Q: The target is germin-like protein subfamily 3 member 2 from Arabidopsis thaliana: SDPDPIQDFCIPKPVTSPYHDHHFSTNLPCKNSSEVTTEDFVFSGLKTAGNFTETGFATVPVGPENFPGLNTLGISFVRADLKPGSINPPHYHPRATEVAHLVKGRVYSGFVDSNNKVYAKVMEEGEMMVYPKGLVHFQMNVGDVTATIVGGLNSQNPGIQKIPSVVFGSGINEELLMKAFGLSLKQIGTLKKRFDPVMSNEH

The starting binder is this nanobody: EVQLVESGGGLVQPGGSLTLSCAASGFAFKDYHMAWYRQAPGKKRELVAFIMKLGHQIYMDSVKGRFTISRDNAKNSVYLQMNSLRAEDTAVYYCAAVRSGADGYSWGQGTLVTVSS

Here is the predicted structure of the unmutated complex.
């Protein structure tokens, strides 16, 4: 999780100015409270799904960049929508635990612990599941309608590592991958092409 | 066009067994996930078991350990082996097919299973 905050909130100042303003001689990049409005603490972007990929997966990430009121408060959110049969592939958040709430649909979901044990269930509408920090988790819509999931994370910048992209799309040495997976150079090459960042549309 | 035809439904006593079959045609069966759903009178249609295109099986808790879903890509068929049947398993059972990213499932006509003394 993030460090404890030292003040009630910090709404970021605009990023750029033609000059550095020394008259405010503070180390805090926050607006003065007189410049803060209620709208800094409201985000409407979770009302609708994001843009679906070709594989039927859409996300709306929510953090300080698009919801400035979250800055320094140690929380972020995500909305995910999955068409029937679609997946959010195995991934993890290095800096945060996630609690996901299934708003609509039926989703097979789980995580893998440090002993390689899978904890998975078909989630029903209204249920929540926790994905402990740093543990690999996954989701698949096994229902007959588009599923909607909202997840809260206990960091304003949880990070994400998508396992297929990290392993095959990051530039790890091919000989290392061959040895690690017991696969041929041809098989590794196919996987690297599939998860090449230029050609991949996965999150 | 996708066609799904269920068979094997019928009347069975509690504790009994029944095998449902679903014959599929009109699509590349091996590229689809398959499922069995059921609908009891007055209730919403609910998932029973789901089988991924490569064979991984997923079960609802209410049937886990009693039902087994399987597929035969050579015969374009999906099966549901139902053991230790209970009165609450009484429903119309539907075969369903889905390709990832579809707007919904393709459905069969259903086959009735009645579990009664």
């Amino acid at each position: 999780s993030d460090p404890d905050p030292i003040q009630d909130f910090c709404i970021p100042k605009p990023v750029t100015s033609p000059y550095h303003d020394h008259h405010f001689s503070t180390n805090l990049p926050c607006k003065n409270s007189s410049e803060v409005t209620t709208e800094d603490f409201v985000f409407s972007g979770l009302k609708t799904a994001g843009n679906f990929t070709e594989t039927g997966f859409a996300t709306v990430p929510v953090g300080p960049e698009n919801f400035p009121g979250l800055n320094t408060l140690g929380i972020s959110f995500v909305r995910a929508d999955l068409k029937p049969g679609s997946i959010n592939p195995p991934h993890y958040h290095p800096r945060a635990t996630e609690v996901a709430h299934l708003v609509k649909g039926r989703v097979y979901s789980g995580f893998v612990d440090s002993n390689n044990k899978v904890y998975a269930k078909v989630m029903e509408e209204g249920e929540m599941m926790v994905y402990p920090k740093g543990l690999v988790h996954f989701q698949m819509n096994v229902g007959d309608v588009t599923a909607t999931i909202v997840g809260g994370l206990n960091s304003q910048n949880p990070g994400i590592q998508k396992i297929p992209s990290v392993v095959f799309g990051s530039g790890i040495n091919e000989e290392l991958l061959m040895k690690a997976f017991g696969l041929s150079l041809k098989q590794i090459g196919t996987l690297k092409k599939r998860f090449d960042p230029v050609m991949s549309n996965e999150h | 066009e996708v066609q799904l035809v269920e068979s094997g439904g019928g009347l069975v006593q509690p504790g009994g067994s029944l095998t449902l079959s679903c014959a599929a045609s009109g699509f590349a069966f091996k590229d689809y996930h398959m499922a069995w759903y059921r609908q009891a009178p007055g209730k919403k249609r609910e998932l029973v078991a789901f089988i991924m295109k490569l064979g991984h099986q997923i079960y609802m808790d209410s049937v886990k350990g009693r039902f087994t879903i399987s597929r035969d890509n050579a015969k374009n068929s999906v099966y549901l082996q139902m053991n230790s049947l209970r009165a609450e398993d009484t429903a119309v059972y539907y075969c369903a097919a889905v390709r990832s990213g579809a707007d919904g499932y393709s459905w069969g006509q259903g086959t009735l299973v009645t579990v009664s003394s």

A: Every structure and every effect on binding described here comes from computation, not measurement.

Q: Numbering sequentially along each chain, the binder's His56 in CDR2 only grazes the target's Tyr108. Does the H56F variant outperform the starting design?

A: Yes, it is predicted to bind better and becomes the template. Phe56 rests against Tyr108, probably because a nonpolar ring suits that aromatic surface better than a polar imidazole.

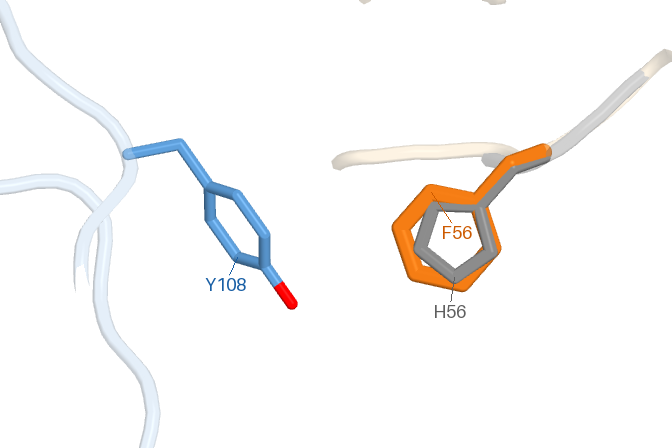
H56F beside target Tyr108, with the old side chain gray, the new one orange and target residues blue. Throughout, dashed lines are the polar contacts of just the one model drawn; the text follows the consensus of the predictions, so the two can differ.

Q: Suppose Q57E, D103F and G104S are introduced. In CDR3, Asp103 forms a salt bridge with target Lys83, and Gly104 skims target Pro84 and Asp144. Gln57 in CDR2 has no lasting contact. What happens?

A: Predicted binding weakens, so the template stays. Phe103 lies against target Thr55, Gly56 and Lys83, while Glu57 and Ser104 hold nothing steadily. The binder's Leu47, Val98 and Ser100 also lose contacts. These losses may outweigh the new packing, but no single substitution can be blamed.

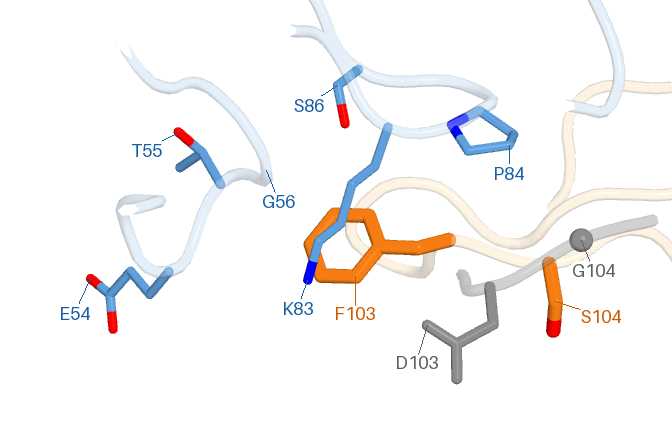
D103F and G104S near target Thr55, Gly56 and Lys83, with the old binder laid onto the new pose.

Q: His33 in CDR1 touches target Met140. In CDR3, Ser100 hydrogen-bonds to the backbone of target Gly85, and Ala102 brushes target Lys83 and Pro84. What do H33N, S100T and A102E do to the complex?

A: They greatly weaken it in the prediction, and none is kept. No reliable binding arrangement emerges, so contacts cannot explain why.

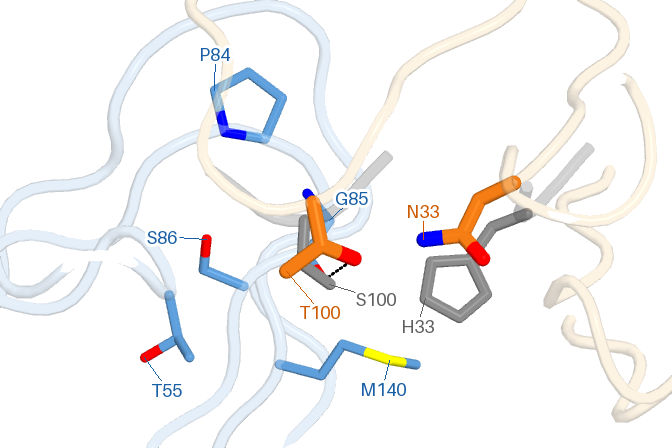
S100T and H33N with target Thr55, Gly85 and Met140.

Q: Is it bad news to combine S100T and A102E, by target Gly85 and Pro84, with K53E? Lys53 in CDR2 has no steady partner.

A: No, the predicted effect is about neutral, and the template stands. Thr100 keeps the Gly85 bond and reaches target Thr55, Glu102 stays marginal, and Glu53 remains unengaged. The binder's His33 trades Met140 for a hydrogen bond to the Gly85 backbone. Since S100T and A102E are tolerated here, suspicion for the previous variant falls on H33N.

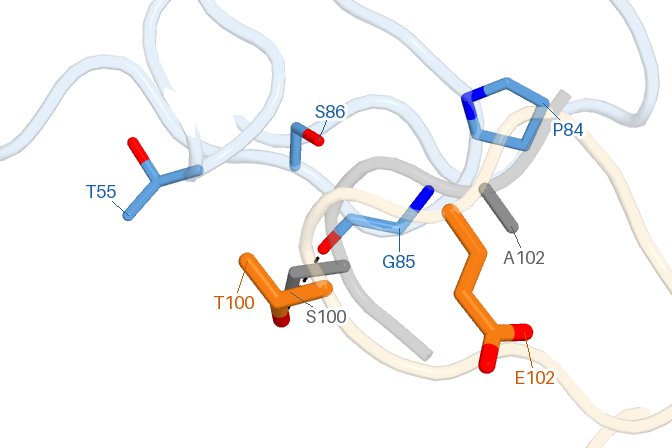
S100T and A102E near target Thr55, Pro84, Gly85 and Ser86.

Q: Tyr105 in CDR3 covers target Pro84, Gly143 and Asp144 and hydrogen-bonds to the backbone of Val142 and Gly143. How does Y105P affect recognition?

A: Modelled recognition looks essentially the same, and the template keeps tyrosine. Pro105 touches only Asp144. Its rigidity might offset the lost interactions, but the contacts alone don't explain this tolerance.

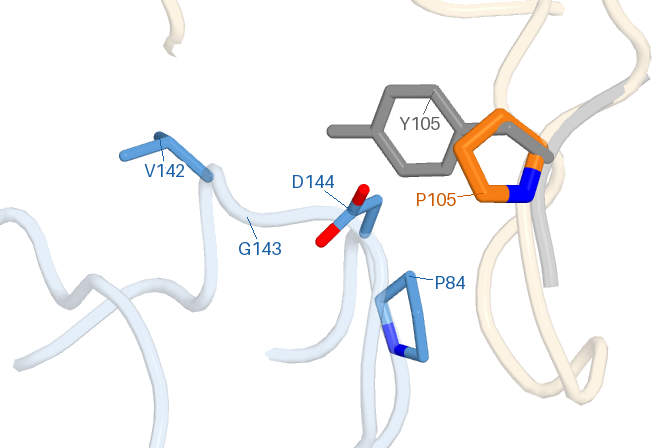
Y105P beside target Pro84, Val142, Gly143 and Asp144.

Q: Does a variant with H33N, S100T and G104E outperform the template? The old residues meet target Met140, Gly85 and, faintly, Pro84 and Asp144.

A: No, it is predicted to underperform by a wide margin and is set aside. The binder cannot be placed with confidence. H33N is again the suspect, though Glu104 could contribute.

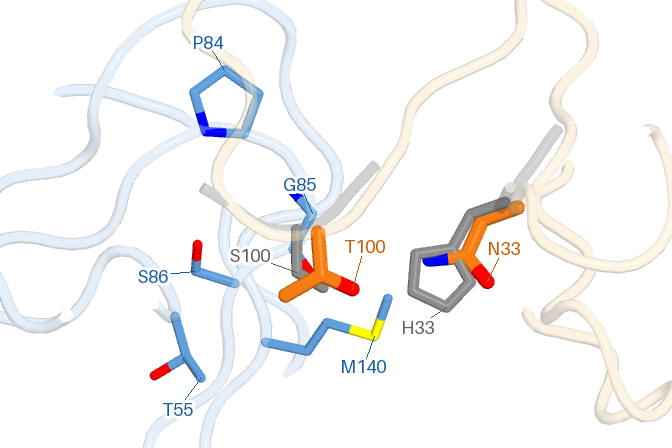
S100T and H33N near target Gly85, Ser86 and Met140.

Q: The backbone of Gly101 in CDR3 hydrogen-bonds to target Ser86. Suppose G101Y is introduced. What happens to binding?

A: It is expected to weaken sharply, so the template is unchanged. Tyr101 leans on target Thr55 and Ile87, but the Ser86 bond disappears. Contacts shift elsewhere too, with the binder's Met52 leaving target Met140 for Tyr108. Accommodating the bulky ring may disturb the wider fit.

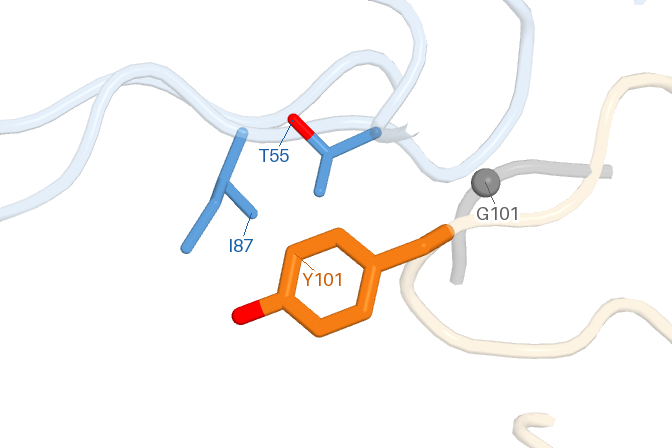
G101Y near target Thr55 and Ile87, with the old binder laid onto the new pose.

Q: What do G101E, D103F and G104S do to the strength of the complex? They replace the residues that bond to target Ser86, pair with Lys83 and skim Pro84 and Asp144.

A: They strengthen the computed complex, and all three enter the template. Phe103 spreads over target Thr55, Gly56, Lys83 and Ser86. Glu101 has no stable contact, Ser104 grazes Pro84, and the binder's Asp61 gains a salt bridge with target Lys121. D103F and G104S fare worse alongside Q57E, so context matters: Glu101 may help the loop accommodate the ring, or Glu57 may be harmful.

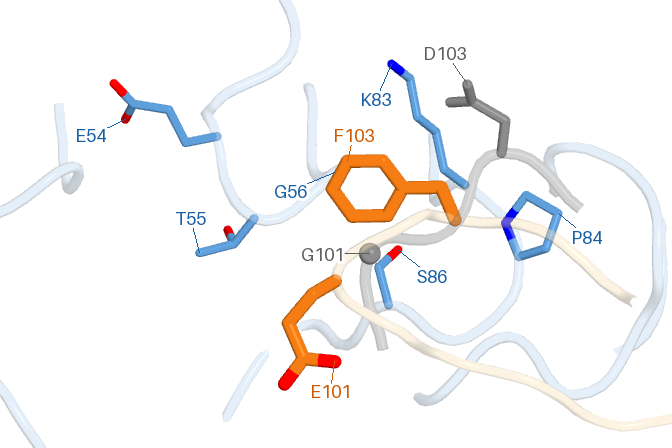
D103F and G101E near target Thr55, Gly56, Lys83 and Ser86, with the old binder laid onto the new pose.

Q: Are H33Y, F103D and S104G bad news? His33 sits against target Met140, Phe103 on the patch around Thr55, and Ser104 just reaches Pro84.

A: Yes, predicted binding suffers badly, and the template stays. There is no trustworthy pose to inspect. Replacing His33 and removing the Phe103 ring are both plausible causes.

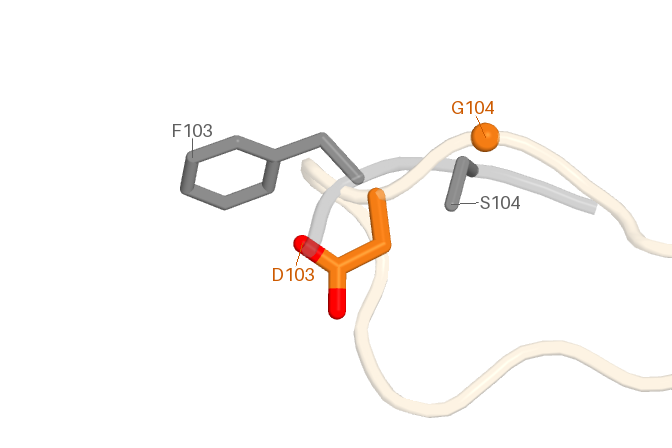
F103D and S104G, with the old binder laid onto the new pose.

Q: Can you help me understand how H33N with I58F affects recognition? His33 contacts target Met140, and Ile58 in CDR2 contacts target Tyr108.

A: Modelled recognition suffers greatly, and neither is kept. No dependable arrangement is found, as with every variant carrying H33N, so this says little about Phe58 itself.

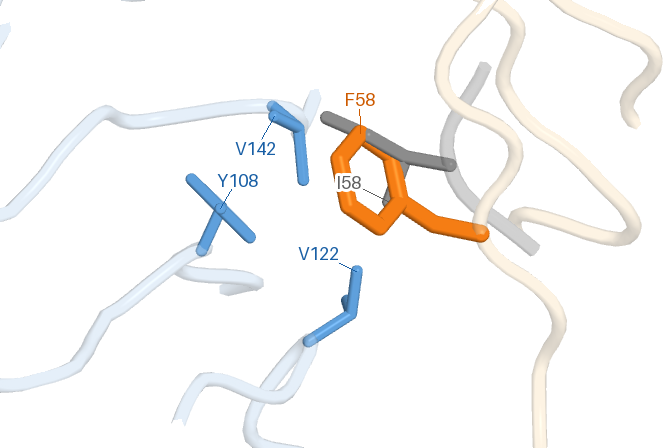
I58F with target Tyr108, Val142 and Val122.

Q: The binder's Tyr105 still lies over target Pro84, Gly143 and Asp144, with its hydrogen bonds to the backbone. Does Y105M outperform the template?

A: No, they are predicted to perform alike, and tyrosine stays. Met105 touches only Asp144, while the framework's Tyr37 gains contacts with target Gly143 and Asp144, which may compensate. As with proline, the tyrosine's hydrogen bonds appear dispensable.

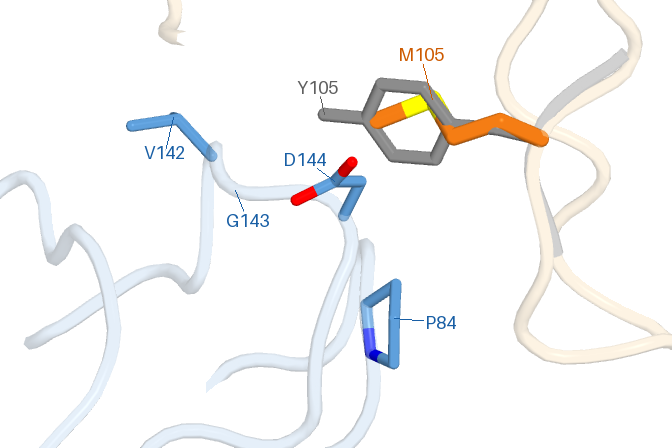
Y105M beside target Pro84, Val142, Gly143 and Asp144.

Q: Suppose F103D alone is introduced, replacing the ring that rests on target Thr55, Gly56, Lys83 and Ser86. What happens?

A: Computed binding weakens, so Phe103 stays. Asp103 restores the Lys83 salt bridge, and the binder's Val98 and Ser100 regain contacts, but its Asp61 loses target Lys121. This isolates position 103: in this template, a broad ring seems worth more than a charge pair, perhaps because charged groups pay a price for shedding water.

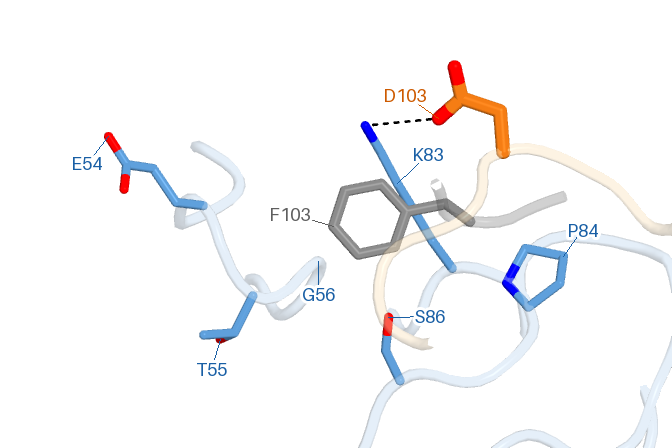
F103D near target Thr55, Gly56, Lys83 and Ser86.

Q: Phe50 in CDR2 presses on target Met140 and Val142, Val98 in CDR3 grazes Gly85, and Tyr105 covers the patch around Gly143. What do F50M, V98S and Y105T do to the complex?

A: They weaken it severely in the prediction and are dropped. No convincing pose remains. Since position 105 tolerates other residues, losing the Phe50 ring is a reasonable suspect, but the effects aren't separated.

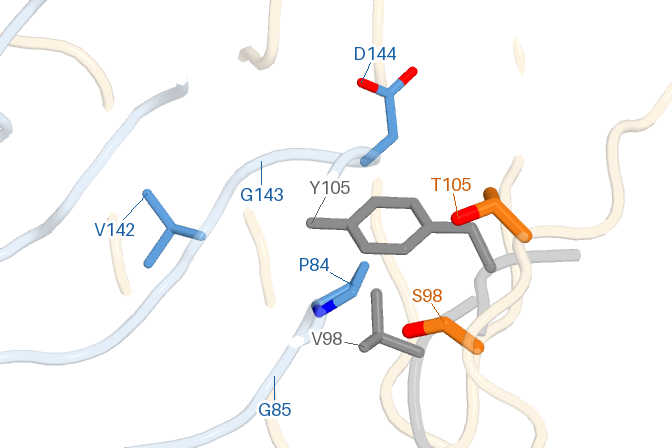
Y105T and V98S with target Pro84, Gly85, Gly143 and Asp144.

Q: Are I58M and S100Q bad news for binding? Ile58 touches target Tyr108, and Ser100 now simply rests against target Gly85.

A: No, good news: predicted binding rises, and both join the template. Met58 keeps Tyr108 and adds target Val122 and Val142, while Gln100 hydrogen-bonds to the Gly85 backbone. The binder's Tyr37 also gains a bond to the backbone of target Asp144. Longer, flexible side chains may bridge gaps here, though neither substitution can be credited alone.

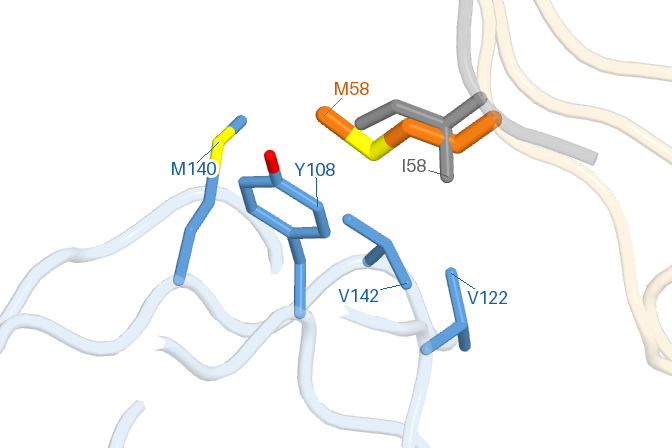
I58M among target Tyr108, Val122, Met140 and Val142.

Q: How do R99K, Q100S and F103D affect recognition? Arg99 in CDR3 has no persistent contact, Gln100 bonds to target Gly85, and Phe103 covers target Thr55, Gly56 and Lys83.

A: Predicted recognition falls steeply, leaving the template as it is. The binder's placement is too uncertain to read contacts. F103D is unfavorable alone in the previous template, and the other substitutions may compound that.

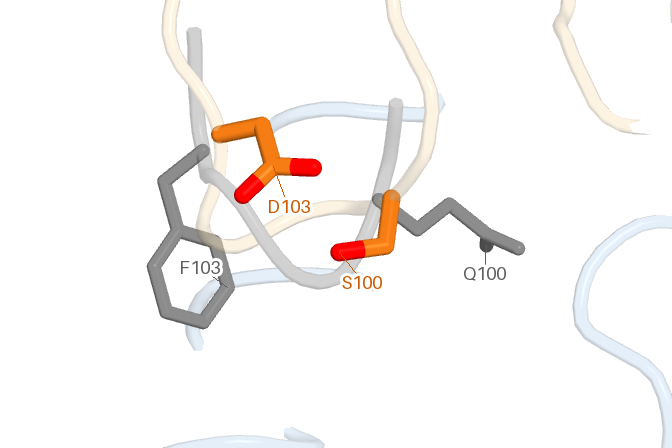
F103D and Q100S, with the old binder laid onto the new pose.

Q: Which design comes out best overall?

A: The one carrying H56F, I58M, S100Q, G101E, D103F and G104S. It is predicted to bind far better than the start, with moderate confidence in its modelled interface. Its sequence is: EVQLVESGGGLVQPGGSLTLSCAASGFAFKDYHMAWYRQAPGKKRELVAFIMKLGFQMYMDSVKGRFTISRDNAKNSVYLQMNSLRAEDTAVYYCAAVRQEAFSYSWGQGTLVTVSS

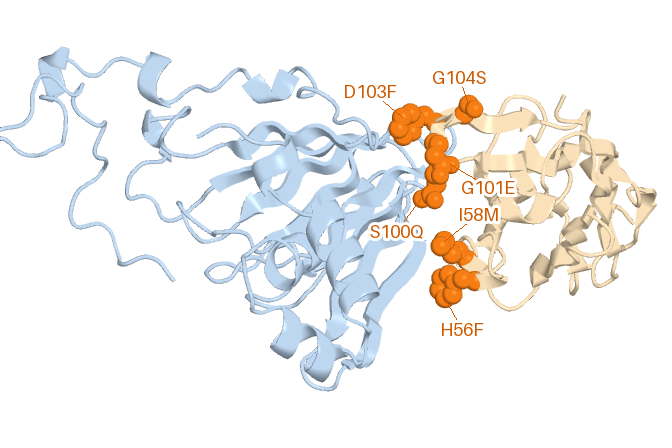
The final complex, with the target pale blue, the binder pale orange and side chains that differ from the start as orange spheres.

Q: What does this target want from a binder?

A: The predictions favor nonpolar coverage of the target's Tyr108, Val122, Met140 and Val142, supplied by aromatic Phe50 and Phe56, flexible Met52, Met58 and Met60, and Leu47. They also favor a ring at binder position 103, against target Thr55, Gly56 and Lys83, given suitable neighbors. Phe56 and Phe103 have the clearest support, each from a single substitution.

Around that packing, the favored design has polar contacts: binder Gln100 and Tyr37 hydrogen-bond to the target's backbone, and Asp61 pairs with target Lys121. Binder position 105 accepts proline or methionine despite the tyrosine's extensive contacts.

The predictions argue against tyrosine at binder position 101 and a return to aspartate at 103. They also favor keeping His33. It has no prominent contact in the final model, yet every variant replacing it fares far worse, although always alongside other substitutions.